Reshaping a minibinder against a DUF1488 protein

The target, a DUF1488 domain-containing protein from Burkholderiaceae, offers a site made largely of strands and loops, where greasy side chains lie among amides, charges and backbone polar groups. A helical binder must cover the nonpolar patches without stranding polar atoms that would otherwise bond to water. Structures and outcomes here are all computed: each verdict reflects how a prediction rates the interface, with no experiment behind it.

Target: MANPFGWLFVRDGNDVLFNMAYGNKAVQVRVTHEALCDALGSSGSMSGDEDAIINNRDQIFKIALAKANAGEGPPIVIRRADLAA

Starting binder, 81 residues: SSLSKEERRFQLDFLIATIEWALDFMVEKGQDTKEMAKKVKVLLRGFVKKNPELIDELIEAFKKGDKEKVRELLKKIREAN

Co-folded model of the target and the binder:
């Protein structure tokens, strides 16, 4: 089971969306194509995008949580610039 | 195997919410649900011990994009587990 905490990934254009736990709710996170390919090393296929997110889960979750805490509404968007810092 | 009863309940609730969200999204976008249904089946088989026959029924409804039936079946799974 690749995502035992119920991870399902959906494609929207070239981006990928999934849910993270935030408090008692599931909130949507969007990872842009550029973040996936340029920052996370994805091949660009769906499986490559999923692997890139899974392999960098802690970093992505930390950034998404910080944005949610700062008041960004869903979907929380992870861009290339967020991962370059 | 040290998750509390509350943590396991939360994980099941999160999985259920995620399944509902994924189907809503894919139906709205007109996406084929067959590959996602396979992933959903694997995830549910990992969490559901009681009334596993509901999983097959849910997967058939998921493939058809029947959001109302999927929501109904997920409620039954939640109540049973």
């Amino acid at each position: 089971m690749a995502n035992p905490f119920g991870w399902l990934f959906v494609r929207d254009g070239n981006d990928v969306l999934f849910n993270m736990a935030y408090g008692n709710k599931a909130v949507q996170v969007r990872v842009t194509h550029e973040a996936l390919c340029d920052a996370l090393g994805s091949s660009g296929s769906m499986s490559g995008d999923e692997d890139a997110i899974i392999n960098n889960r802690d970093q992505i979750f930390k950034i998404a949580l910080a944005k949610a805490n700062a008041g960004e509404g869903p979907p929380i968007v992870i861009r290339r610039a967020d991962l370059a810092a | 195997s040290s998750l509390s009863k509350e943590e396991r309940r939360f994980q099941l609730d999160f999985l259920i919410a995620t399944i509902e969200w994924a189907l809503d999204f894919m139906v709205e976008k007109g996406q084929d649900t067959k590959e996602m249904a396979k992933k959903v089946k694997v995830l549910l088989r990992g969490f559901v011990k009681k009334n596993p026959e509901l999983i097959d029924e849910l997967i058939e409804a998921f493939k058809k994009g029947d959001k109302e039936k999927v929501r109904e079946l997920l409620k039954k799974i939640r109540e049973a587990n």

Edits are always in the binder. Each mutant is built from and compared with the reference, the best design so far, which is initially the starting binder.

1. Phe10Asp, Lys39Arg and Phe47Leu together rank about level with the reference and are dropped. In helix 1, Asp10 gives up the ring's packing on target Ala21 and Asn24. In helix 2, Arg39 preserves the salt bridge to target Glu50, and position 47 has no steady contact either way. The Phe10 ring seems dispensable, though the edits could offset one another.

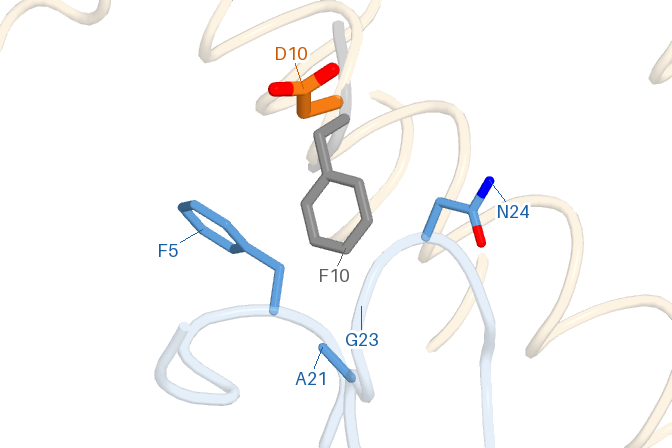
Phe10Asp beside target Ala21 and Asn24, with the old side chain gray, the new one orange and target residues blue. The close-ups each come from a single predicted structure, whose polar contacts are dashed; some don't hold up in repeat predictions, and the text doesn't count them.

2. With Lys5Pro, Phe10Glu and Ala17Tyr, the mutant ranks better and becomes the reference. Position 5 stays clear of the target, and Glu10 only grazes target Asn24. Where Ala17 hardly reached target Asn19, Tyr17 rests against target Ala26. That added packing is a plausible cause, but this mutant cannot separate the three edits.

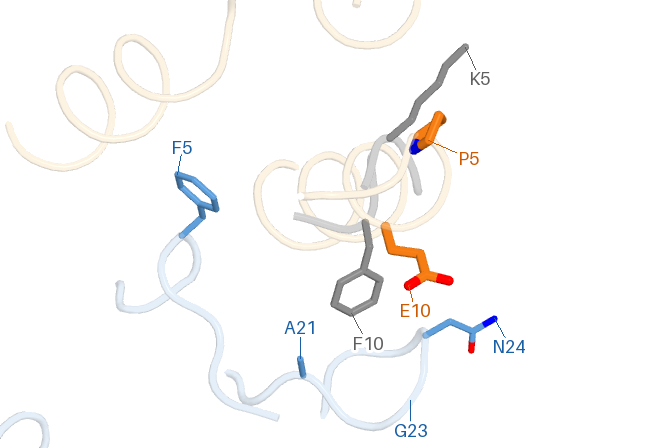
Phe10Glu and Lys5Pro, with target Phe5, Ala21, Gly23 and Asn24.

3. Met36Phe ranks far worse. The methionine in helix 2 lies against target Leu8; the ring also reaches target Phe9 and Val10, while binder Val40 loses Leu8. A rigid ring may crowd a space that a flexible chain fits, so more contact need not mean a better interface.

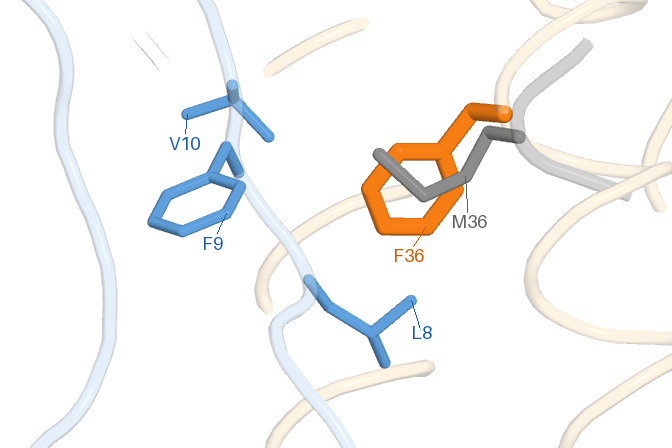
Met36Phe near target Leu8, Phe9 and Val10.

4. Lys29Arg leaves the ranking essentially unchanged, and the reference stands. Both side chains form a salt bridge from helix 1 to target Asp12, so the guanidinium group appears to add nothing over the amine.

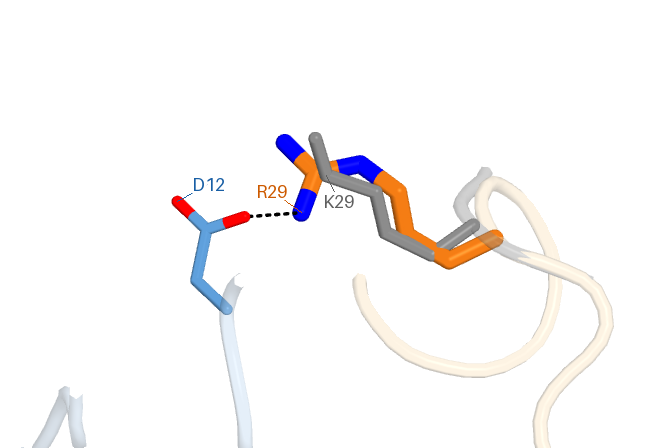
Lys29Arg and target Asp12.

5. Phe14Gln ranks worse. The ring in helix 1 spans target Gly6, Asn19, Met20, Ala21 and Ala26, whereas glutamine settles against target Phe5 instead. Binder Gln11 and Thr18 pick up contacts on the same loop, but these apparently cannot replace a broad nonpolar face laid across the strands.

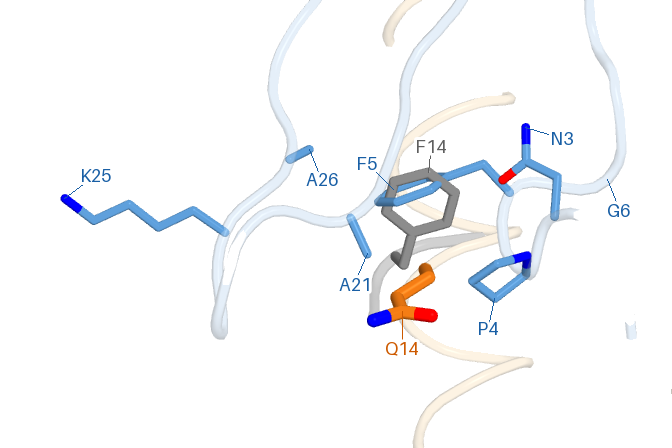
Phe14Gln among target Phe5, Gly6, Ala21 and Ala26.

6. Tyr17Ser gives a worse-ranked mutant. Serine keeps a hydroxyl but only brushes target Asn19 and Ala26, and binder Phe14 loses target Gly6. The ring's reach to Ala26 probably matters, which supports a role for tyrosine in mutant 2.

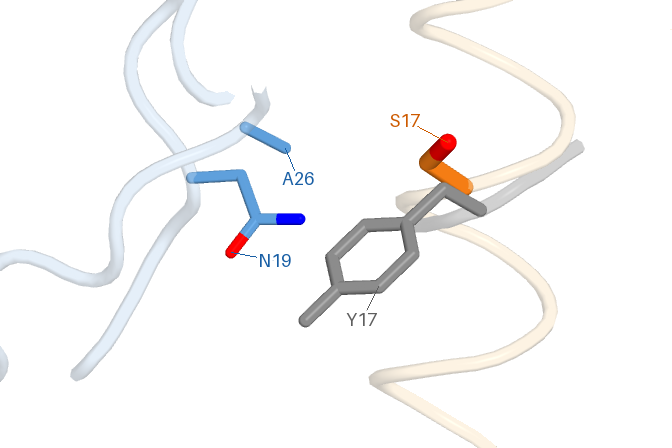
Tyr17Ser with target Asn19 and Ala26.

7. Gln11Leu makes no appreciable difference and is not kept. Either side chain leans from helix 1 onto target Phe5, suggesting that this loop contact gains little from extra hydrophobicity.

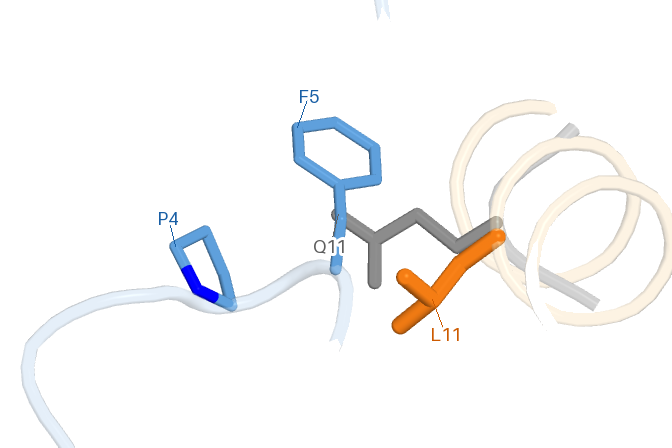
Gln11Leu next to target Pro4 and Phe5.

8. Combining Phe25His with Met36Arg ranks far worse. In the reference, Phe25 covers target Val10, Arg11 and Asp12, and Met36 meets target Leu8. The mutant cannot be placed reliably on the target, so its contacts offer no explanation. Putting a charge against leucine could be costly, but either edit might be responsible.

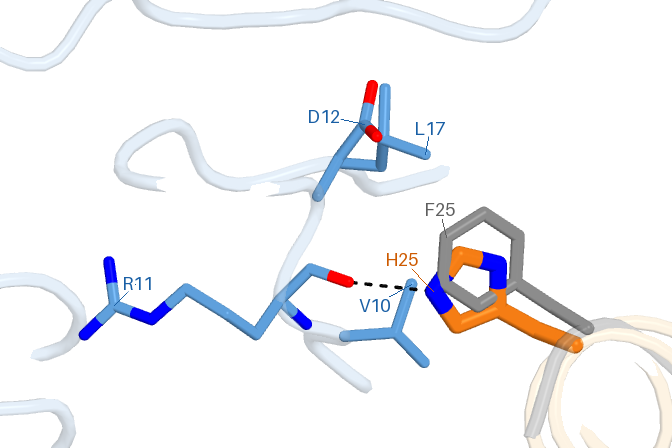
Phe25His with target Val10, Arg11, Asp12 and Leu17.

9. Gln11Pro, Tyr17Ala and Trp21Phe yield a far worse ranking. Pro11 loses target Phe5, and Ala17 scarcely reaches target Ala26. Phe21 retains the tryptophan's contacts with target Val10, Leu17, Asn19 and Gln28, but not Phe18. Proline also lacks the backbone NH that a helix uses, so the blame cannot be divided.

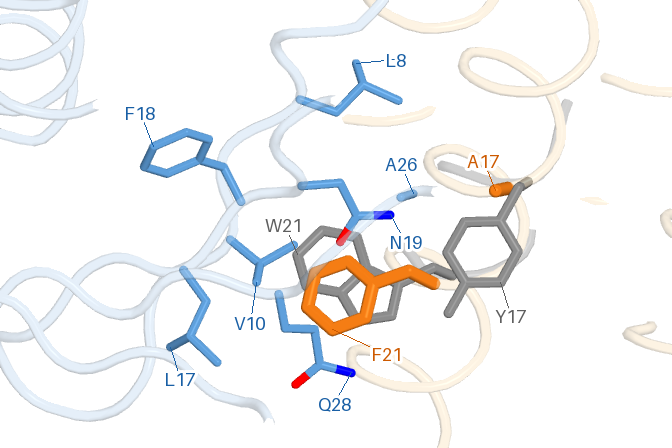
Trp21Phe and Tyr17Ala facing target Val10, Leu17, Phe18, Asn19, Ala26 and Gln28.

10. Phe14Thr ranks worse. Like glutamine, threonine abandons the patch around target Asn19, Met20 and Ala21 for target Phe5, and binder Phe25 also loses target Arg11. Two different polar replacements now suggest that this position needs a large nonpolar surface.

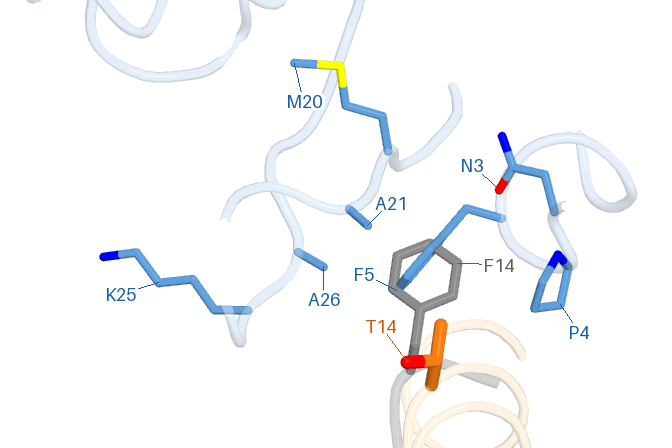
Phe14Thr near target Phe5, Met20, Ala21 and Ala26.

11. The mutant carrying Ile19Val, Lys29Gln and Gln31Phe ranks far worse. Position 19 remains marginal to target Leu8. Gln29 loses the salt bridge to target Asp12, and Phe31, in the loop between helices, cannot make the glutamine's hydrogen bond to the backbone of target Arg11. Losing both polar links may explain the fall, though neither is tested alone.

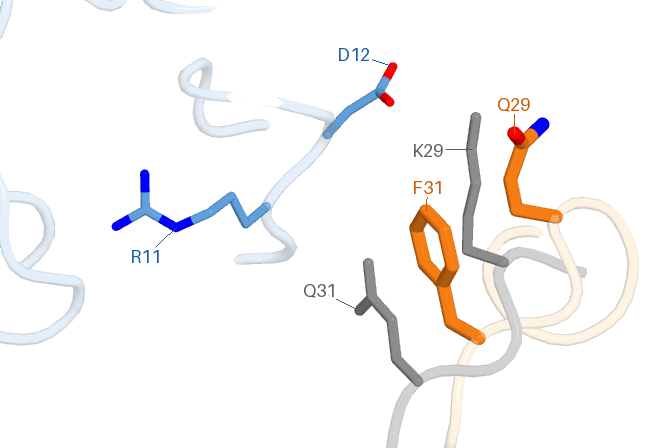
Gln31Phe and Lys29Gln beside target Arg11 and Asp12.

12. Trp21Met ranks far worse. Methionine still meets target Phe18, Asn19 and Gln28, but leaves Val10 and Leu17. Farther along helix 1, Phe25 loses target Arg11 and Lys29 loses its salt bridge. The broad indole probably both covers the strands and seats its neighbours.

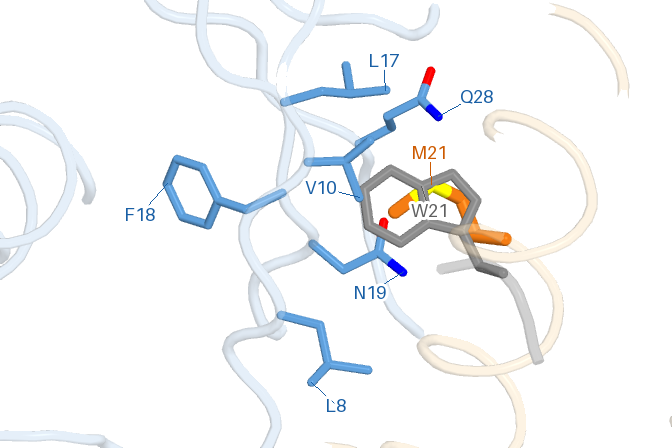
Trp21Met over target Val10, Leu17, Phe18, Asn19 and Gln28.

13. Phe25Asn ranks on a par with the reference, which stays. Asparagine gives up the ring's packing and merely skims target Val10 and Leu17. Meanwhile binder Trp21 gains a hydrogen bond to target Gln28, and binder Met26 moves against Val10. Such adjustments may compensate, leaving room for a polar residue here.

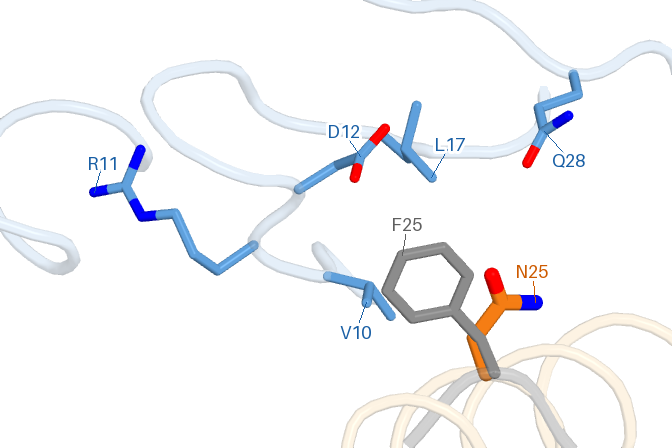
Phe25Asn with target Val10, Arg11, Asp12, Leu17 and Gln28.

14. Leu15Ile with Thr18Asn ranks better, and both edits enter the reference. Position 15 shifts its faint contact from target Phe5 to Gly6. Asn18 keeps threonine's packing on target Leu8 and hydrogen bond to target Asn19, and adds a bond to the Gly6 backbone. Binder Tyr17 gains Asn19, while Phe14 loses target Gly6 and Ala26. An amide linking loop and strand is a likely explanation, although Ile15 may contribute.

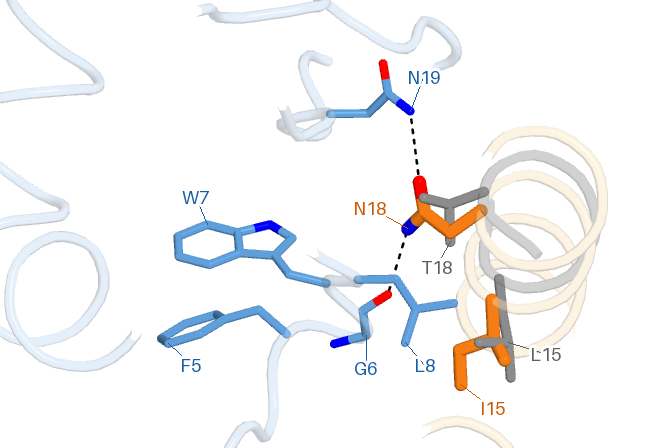
Thr18Asn and Leu15Ile near target Phe5, Gly6, Leu8 and Asn19.

15. Phe25His, now on its own, ranks better and is carried forward. Phenylalanine lay on target Val10 and Asp12; histidine keeps Val10 and hydrogen-bonds to the backbone of target Arg11. It seems to unite ring packing with polar bonding, as neither phenylalanine nor asparagine does here. Binder Gln11 and Ile15 gain target Phe5, and the mutant improves despite losing the Lys29 salt bridge. This casts suspicion on Met36Arg in mutant 8, though the reference has since changed.

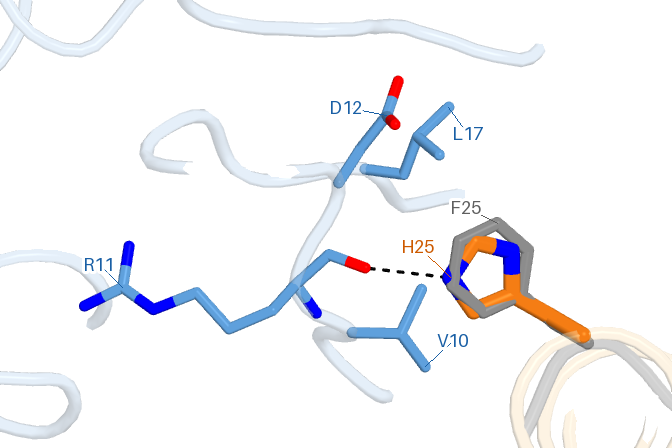
Phe25His alongside target Val10, Arg11, Asp12 and Leu17.

16. Lys39Ile ranks far worse. Isoleucine cannot replace the salt bridge to target Glu50 and makes only glancing contact with target Leu8. Binder Gln11, Ile15 and Leu43 also lose their packing on target Phe5. The charge pair may help position helix 2, consistent with arginine being tolerated in mutant 1.

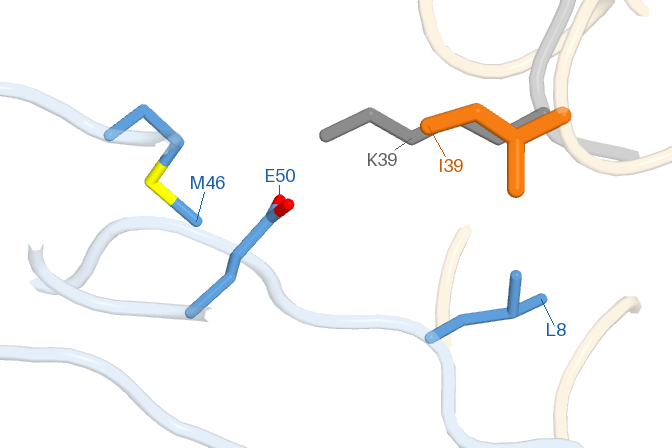
Lys39Ile with target Leu8, Met46 and Glu50.

The best design is mutant 15, which carries Lys5Pro, Phe10Glu, Leu15Ile, Ala17Tyr, Thr18Asn and Phe25His. It ranks far better than the start, and its interface is predicted with confidence.

Final binder: SSLSPEERREQLDFIIYNIEWALDHMVEKGQDTKEMAKKVKVLLRGFVKKNPELIDELIEAFKKGDKEKVRELLKKIREAN

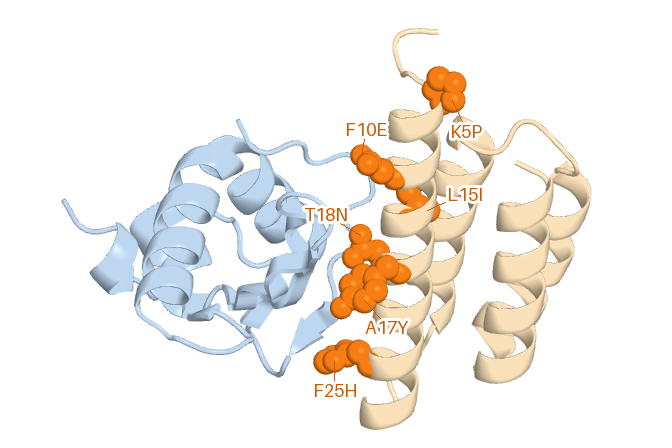
The whole final complex, with the target pale blue, the binder pale orange and side chains that differ from the start as orange spheres.

For this target, the predictions favor an aromatic face on binder helix 1: Trp21 across target Val10, Leu17 and Phe18, Phe14 over target Asn19 to Ala21, and Tyr17 reaching target Ala26. They also favor side chains that bond to the target's backbone, with His25 directed at Arg11 and, on evidence from combined edits, Gln31 at Arg11 and Asn18 at Gly6.

On helix 2, they prefer flexible, nonpolar Met36 against target Leu8 and a positive charge at 39 opposite target Glu50. Binder positions 10 and 11 look more forgiving, and the salt bridge from 29 appears expendable once His25 is present. The changes to avoid are smaller side chains at 14, 17 or 21, a bulky ring or probably a charge at 36, and loss of the charge at 39.